Shaping an antibody interface on a bacterial cupin

A tryptophan on a strand marks the site considered here on the target, a bacterial cupin. Leucine, isoleucine and valine side chains lie nearby, with charged residues around them. The binder is an antibody Fv made of a VH and a VL domain.

Target sequence: MSTYEQVIEHKSFSEPDETREFSHGKAEILRIGHSEVGRFTFRPGWRWTNDIQPLAQTPTCQAPHFQYHVAGKLAILMDDGTEIIAGPGDITSLPAGHDAWVVGDEAVVVVDWFGASNYARKA

Starting design: VH: QVQLVQSGAEVKKPGASVKVSCKASGYTFTHYIIHWVRQAPGQGLEWMGRIYTVSDVPKYAPRLQDRVTMTRDTSTSTVYMELSSLRSEDTAVYYCARLDMKDFGIKYWGQGTTVTVSS VL: DVVMTQSPLSLPVTLGQPASISCKSSQSLLYGSGYTFLNWFQQRPGQSPRRLIYEISKLSSGVPDRFSGSGSGTDFTLKISRVEAEDVGVYYCMQQRPGILTFGQGTRLEIK

The structures and the effects on binding described below are a prediction model's estimates, presumably reasonable but never measured. Binder residues carry the label VH or VL, and unlabelled residues belong to the target. Numbering runs sequentially along each chain. Each mutant is made from, and compared with, the best design so far, called the parent sequence.

The first mutant is VH p.His31Tyr/VL p.Tyr35Asp. VH His31, in CDR-H1, hydrogen-bonds with Arg47, Thr49 and Asn50, while VL Tyr35, in CDR-L1, lies against Lys73 and Gly87. The pair is computed to be strongly unfavorable. No reliable bound arrangement emerges, and neither mutation can be singled out.

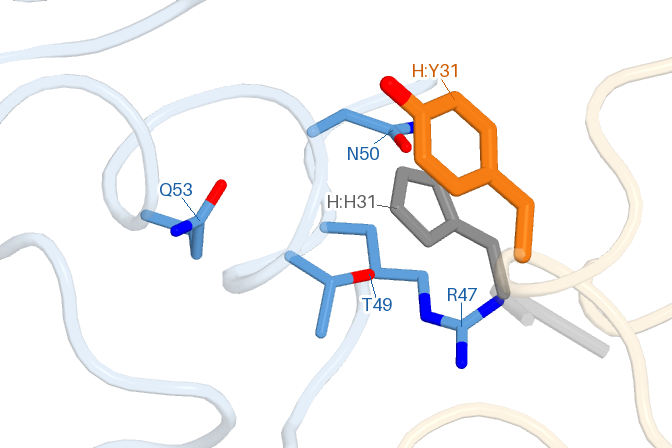
VH p.His31Tyr is shown with the old side chain in gray, the new one in orange, and target Arg47, Thr49 and Asn50 in blue. The close-ups each come from a single predicted structure, whose polar contacts are dashed; the text follows the consensus of the predictions, so the two can differ.

VL p.Tyr35Gln/p.Gly99Lys replaces the same tyrosine together with a CDR-L3 glycine whose backbone hydrogen-bonds to Glu83. This mutant ranks far lower, and its placement is again uncertain. Both mutants so far remove the ring at VL 35, which suggests that it matters.

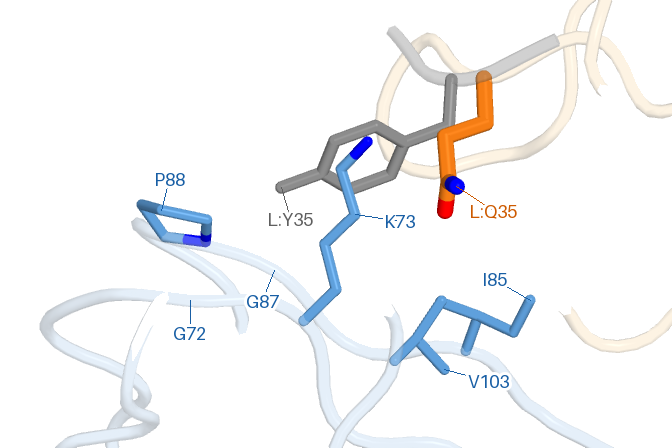
VL p.Tyr35Gln is shown near target Lys73, Ile85 and Gly87.

In VH p.His31Asp/p.Lys102Arg, the histidine beside Arg47, Thr49 and Asn50 changes along with a CDR-H3 lysine that pairs with Asp105 and bonds, backbone to backbone, with Gly104. The result ranks higher and becomes the parent sequence. VH Asp31 trades the histidine's hydrogen bonds for a salt bridge to Arg47, while VH Arg102 keeps only the backbone bond in this model. The new charge pair is a plausible source of the gain, though it is not tested alone.

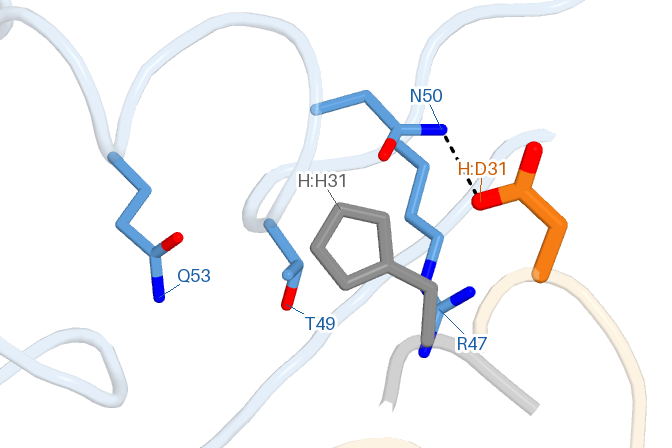
VH p.His31Asp is shown beside target Arg47, Thr49 and Asn50.

VH p.Phe104Tyr/VL p.Tyr35Phe adds a hydroxyl to one ring and takes it from another. VH Phe104, in CDR-H3, rests on Ala75, Ile85, Trp101 and Val103, and VL Tyr35 on Lys73 and Gly87. The exchange is computed to be favorable, and both mutations are kept. VH Tyr104 stays on the nonpolar patch and hydrogen-bonds to Glu83, while VL Phe35 extends its contact to Ile85 and Ala86. Each ring may now better match the polarity of its surroundings.

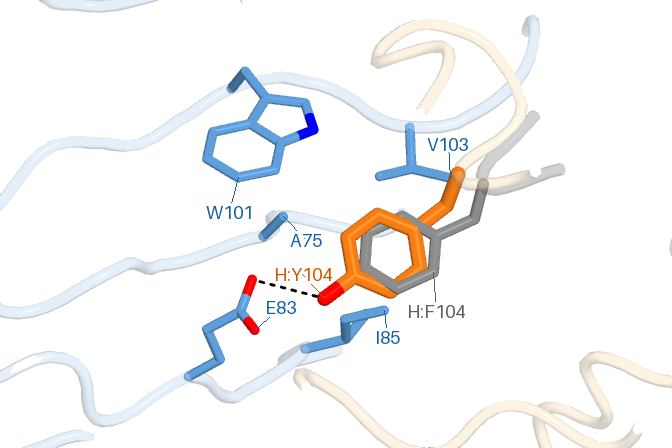
VH p.Phe104Tyr is shown among target Glu83, Ile85, Trp101 and Val103.

The next mutant is VH p.Asp31Asn/VL p.Tyr31Phe/p.Ser33Asp/p.Phe35Asn. In the parent sequence, VH Asp31 pairs with Arg47, VL Tyr31 touches Ile85 and bonds to its backbone, VL Ser33 hydrogen-bonds to Gly87, Pro88 and Asp90, and VL Phe35 covers Lys73 and Ile85 through Gly87. The combination ranks far lower and yields no dependable complex. A lost salt bridge, a lost ring or an acid placed near Asp90 could each contribute.

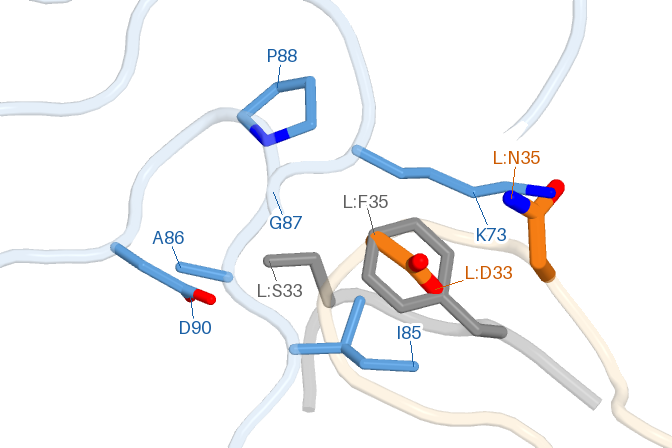
VL p.Ser33Asp/p.Phe35Asn is laid onto the parent's pose near target Lys73, Gly87, Pro88 and Asp90.

VH p.Val57Ile/p.Tyr104Asn changes a CDR-H2 valine that grazes Asp79 through Gly81, and the tyrosine spanning Glu83, Ile85, Trp101 and Val103. It is computed to be highly unfavorable. VH Ile57 reaches Asp79, but VH Asn104 only skims Ile85 and Val103, and VH Met101 loses its backbone bond to Trp101. Asparagine is probably too small and polar to cover this patch.

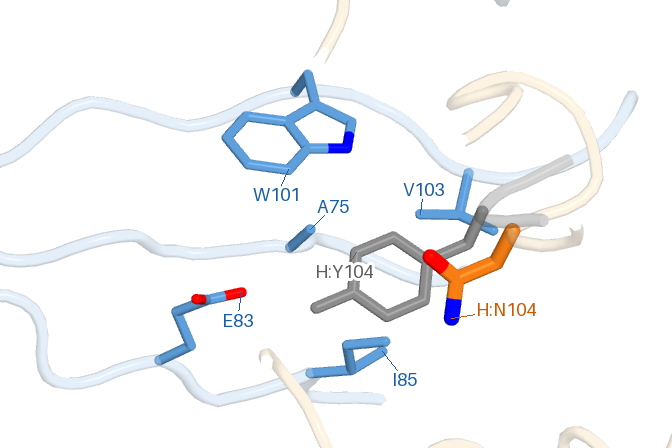
VH p.Tyr104Asn is shown with target Glu83, Ile85, Trp101 and Val103.

VH p.Arg102Phe/VL p.Phe37Arg alters an arginine that bonds to Gly104 and, in the current parent's model, pairs with Asp105, together with a CDR-L1 phenylalanine lying on Ile85. The computed effect is strongly unfavorable. The antibody cannot be placed reliably, but a charge against Ile85 and a nonpolar ring beside Asp105 would both be poor chemical matches.

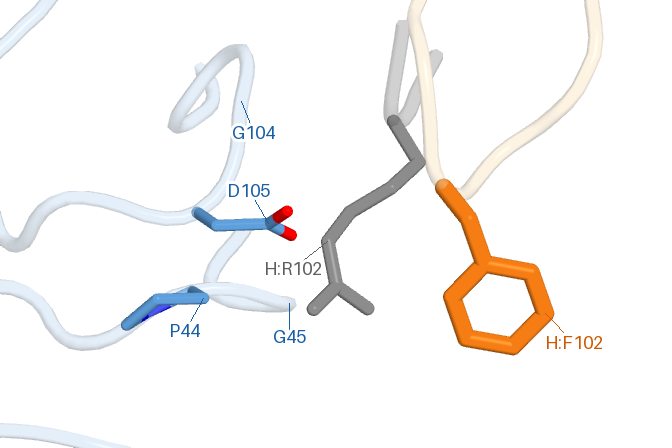
VH p.Arg102Phe is laid onto the parent's pose near target Gly104 and Asp105.

In VH p.Tyr52Asn/p.Met101Ile, the outgoing CDR-H2 tyrosine lies on Leu77 and Asp99 and hydrogen-bonds to Arg47 and Asp99, while the methionine rests against Trp101. The mutant ranks lower. VH Ile101 preserves the methionine's contacts, whereas VH Asn52 retains only Leu77, and VH Ile33 parts from Trp101. Losing the tyrosine's reach seems the likelier cause.

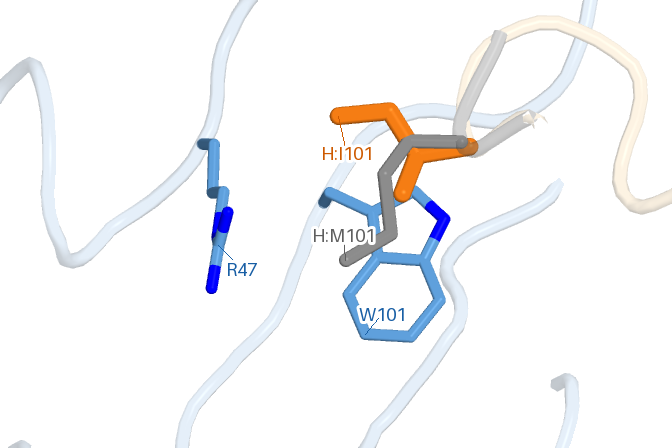
VH p.Met101Ile is shown beside target Arg47 and Trp101.

VH p.Tyr104Leu/VL p.Ser33Asp replaces the tyrosine on the nonpolar patch and the serine bonded to Gly87, Pro88 and Asp90. The pair ranks far lower, with no trustworthy structure to inspect. Leucine cannot hydrogen-bond to Glu83, and the aspartate may repel Asp90.

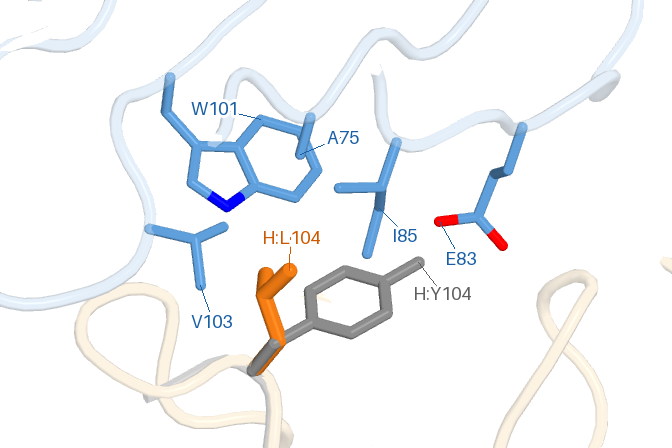
VH p.Tyr104Leu is laid onto the parent's pose among target Glu83, Ile85, Trp101 and Val103.

Next comes VH p.Ile33Phe/p.Ser55Leu/p.Val57Ile/VL p.Tyr31Gln. Beforehand, VH Ile33 in CDR-H1 touches Trp101, VH Ser55 in CDR-H2 has no consistent partner, VH Val57 grazes the Asp79 loop, and VL Tyr31 engages Ile85. The set is computed to be favorable and enters the parent sequence. VH Phe33 spans Leu77, Glu83 and Trp101, VH Leu55 meets Thr60, VH Ile57 meets Asp79, and the unchanged VH Val54 gains Thr49. VL Gln31 makes no lasting contact, so broader VH packing presumably outweighs that loss.

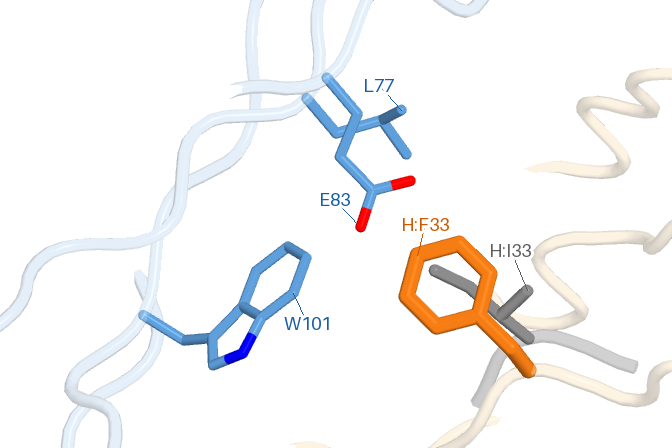
VH p.Ile33Phe is shown with target Leu77, Glu83 and Trp101.

VH p.Arg50His/p.Tyr52Ile/p.Ile57Lys/VL p.Gly99Asn mostly concerns CDR-H2. There, VH Arg50 pairs with Glu83 and bonds to the Gly81 backbone, VH Tyr52 engages Leu77 and Asp99, and VH Ile57 touches Asp79; the VL Gly99 backbone bonds to Glu83. This mutant ranks far below the parent sequence. VH His50 has no stable partner, VH Ile52 trades Asp99 for Gly81, and VH Phe33 leaves Trp101. VH Lys57 touches Asp80 and VL Asn99 bonds to Glu83, but these apparently cannot replace the lost salt bridge and hydrogen bonds.

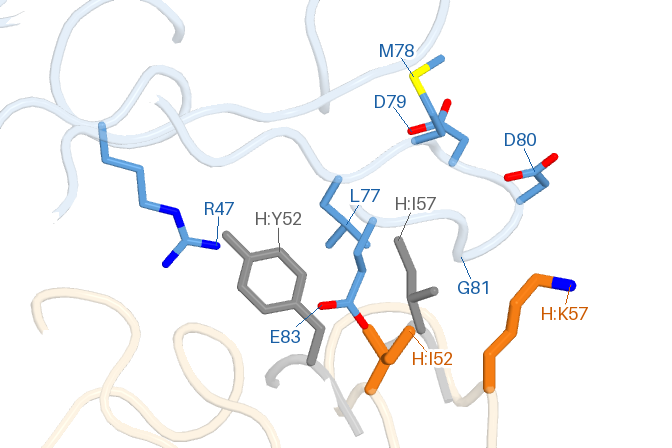
VH p.Tyr52Ile/p.Ile57Lys is shown near target Leu77, Asp79, Asp80 and Gly81.

VH p.Met101Leu/VL p.Pro98Gln changes the methionine, here against Arg47 and Trp101, and a CDR-L3 proline lying along Glu83 through Ile85. The mutant ranks higher, and both mutations are carried forward. VH Leu101 keeps the packing and backbone bond with Trp101, while VL Gln98 only brushes Glu83 and VL Gly99 loses its bond there. Meanwhile, VH Tyr52 gains Trp101, VH Val54 gains Arg47, and VH Leu55 gains Asp99. The mutated residues' own contacts do not explain the gain, which may reflect a closer fit of CDR-H2.

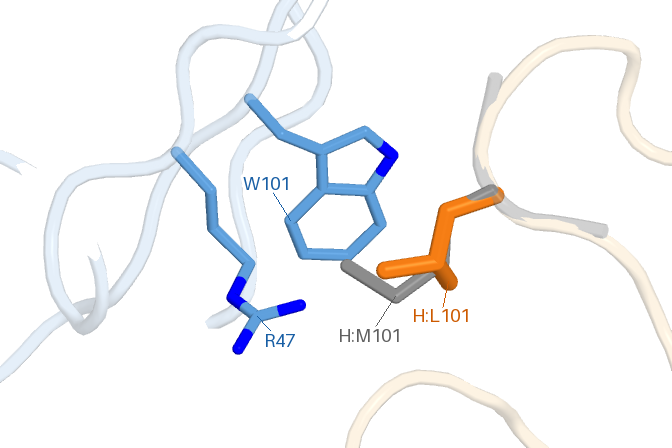
VH p.Met101Leu is shown beside target Arg47 and Trp101.

VH p.Tyr104Glu/VL p.Phe37Leu exchanges two rings that share Ile85 and Val103, the tyrosine also reaching Ala75, Trp101 and Glu83. The change is computed to be unfavorable. VH Glu104 still touches Ile85 and Val103 and hydrogen-bonds to Trp101, but sits close to Glu83, while VL Leu37 scarcely reaches Ile85. Charge repulsion and thinner nonpolar cover are both plausible costs.

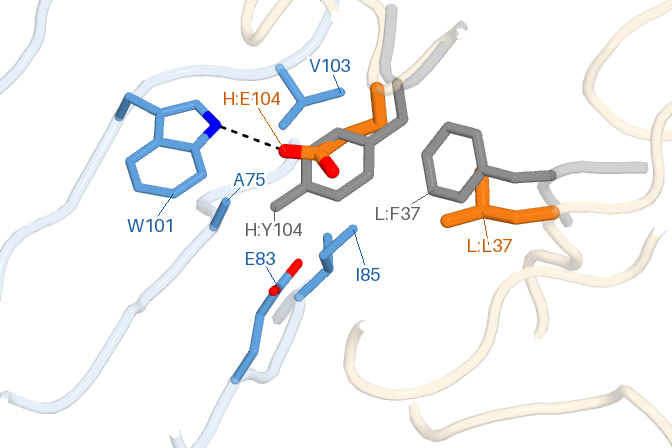
VH p.Tyr104Glu/VL p.Phe37Leu is shown among target Glu83, Ile85, Trp101 and Val103.

With VH p.Phe33Lys/p.Leu55Tyr, the ring on Leu77, Glu83 and Trp101 changes along with the leucine on Thr49, Thr60 and Asp99. The result ranks far lower. VH Lys33 forms a salt bridge with Glu83 and VH Tyr55 hydrogen-bonds to Thr49 and Asp99, yet VH Asp31 loses its pairing with Arg47 and VH Tyr52 leaves Asp99. The new polar contacts seem not to repay the lost packing and displaced bonds.

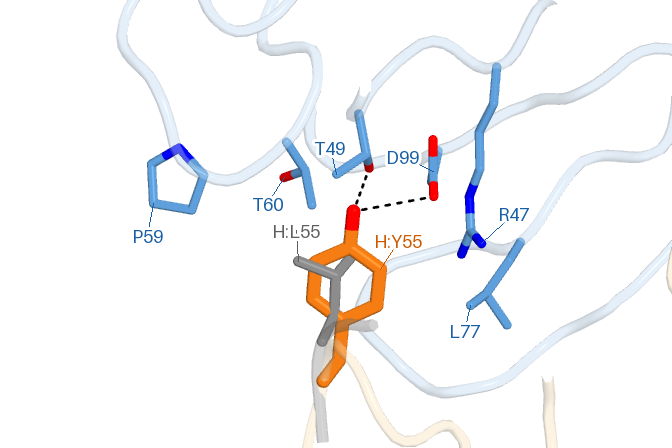
VH p.Leu55Tyr is shown near target Thr49, Thr60 and Asp99.

VL p.Ser33Gly/p.Glu55Arg alters the serine, which now rests on Pro88 and bonds to its backbone, and a CDR-L2 glutamate just within reach of Lys73. It is computed to be strongly unfavorable. VL Gly33 and VL Arg55 make only glancing contacts, the latter with Gly104 and Asp105, and VL Phe35 loses Ile85. The missing hydrogen bond or the charge reversal near Lys73 may be responsible.

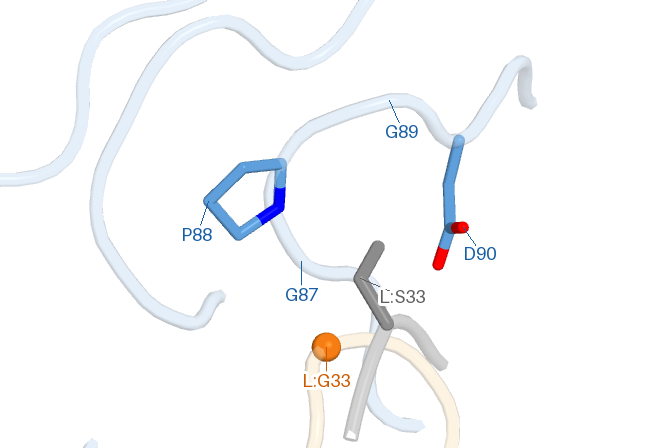
VL p.Ser33Gly is shown beside target Gly87, Pro88 and Asp90.

VH p.Asp31Tyr/VL p.Ser33Thr replaces the aspartate paired with Arg47 and the serine bonded to Pro88. The mutant ranks far lower. VH Tyr31 merely grazes Arg47, VL Thr33 touches Pro88 without bonding to it, and VH Tyr104 loses its bond to Glu83. These polar losses likely outweigh a new bond from VH Lys59 to the Gly81 backbone.

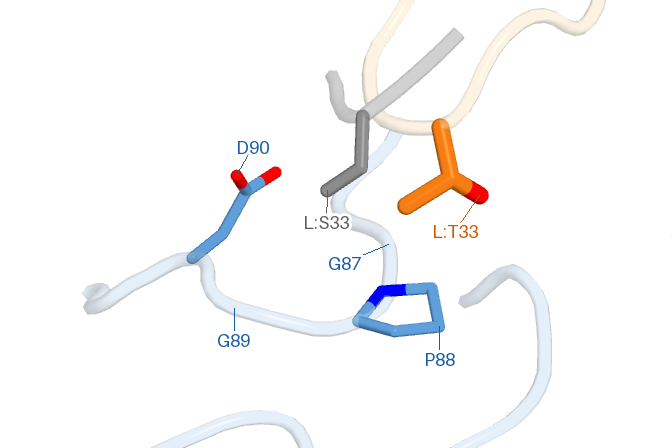
VL p.Ser33Thr is shown beside target Gly87, Pro88 and Asp90.

The best design overall carries VH p.His31Asp/p.Ile33Phe/p.Ser55Leu/p.Val57Ile/p.Met101Leu/p.Lys102Arg/p.Phe104Tyr and VL p.Tyr31Gln/p.Tyr35Phe/p.Pro98Gln. It ranks far higher than the starting design, and its interface is predicted with confidence.

Final design: VH: QVQLVQSGAEVKKPGASVKVSCKASGYTFTDYFIHWVRQAPGQGLEWMGRIYTVLDIPKYAPRLQDRVTMTRDTSTSTVYMELSSLRSEDTAVYYCARLDLRDYGIKYWGQGTTVTVSS VL: DVVMTQSPLSLPVTLGQPASISCKSSQSLLQGSGFTFLNWFQQRPGQSPRRLIYEISKLSSGVPDRFSGSGSGTDFTLKISRVEAEDVGVYYCMQQRQGILTFGQGTRLEIK

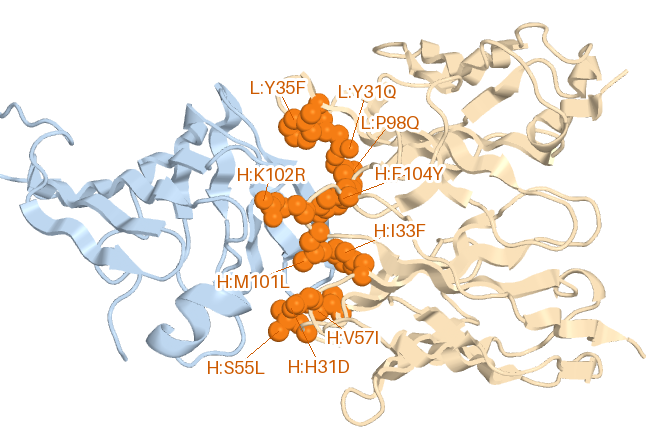
The final complex is shown with the target in pale blue, the binder in pale orange, and side chains that differ from the start as orange spheres.

Because the mutations always come in groups, the preferences at single positions remain inferences. The predictions favor aromatic cover for the target's nonpolar strands: VH Phe33 and VH Tyr52 over Leu77 and Trp101, VH Tyr104 over Ile85, Trp101 and Val103, and VL Phe35 and VL Phe37 against Ile85. Tyrosine suits the places where a hydroxyl can also reach Asp99 or Glu83. Aliphatic side chains at VH 54, 55, 57 and 101 fill out the packing.

Around this core, the predictions favor matched polar partners: an acid at VH 31 for Arg47, arginines at VH 50 and VH 102 for Glu83 and Asp105, and serine at VL 33 for the Pro88 backbone. They disfavor replacing the core rings with smaller or charged side chains, placing acids beside Glu83 or Asp90, and adding polar contacts at the expense of nonpolar cover on Leu77, Ile85 and Trp101.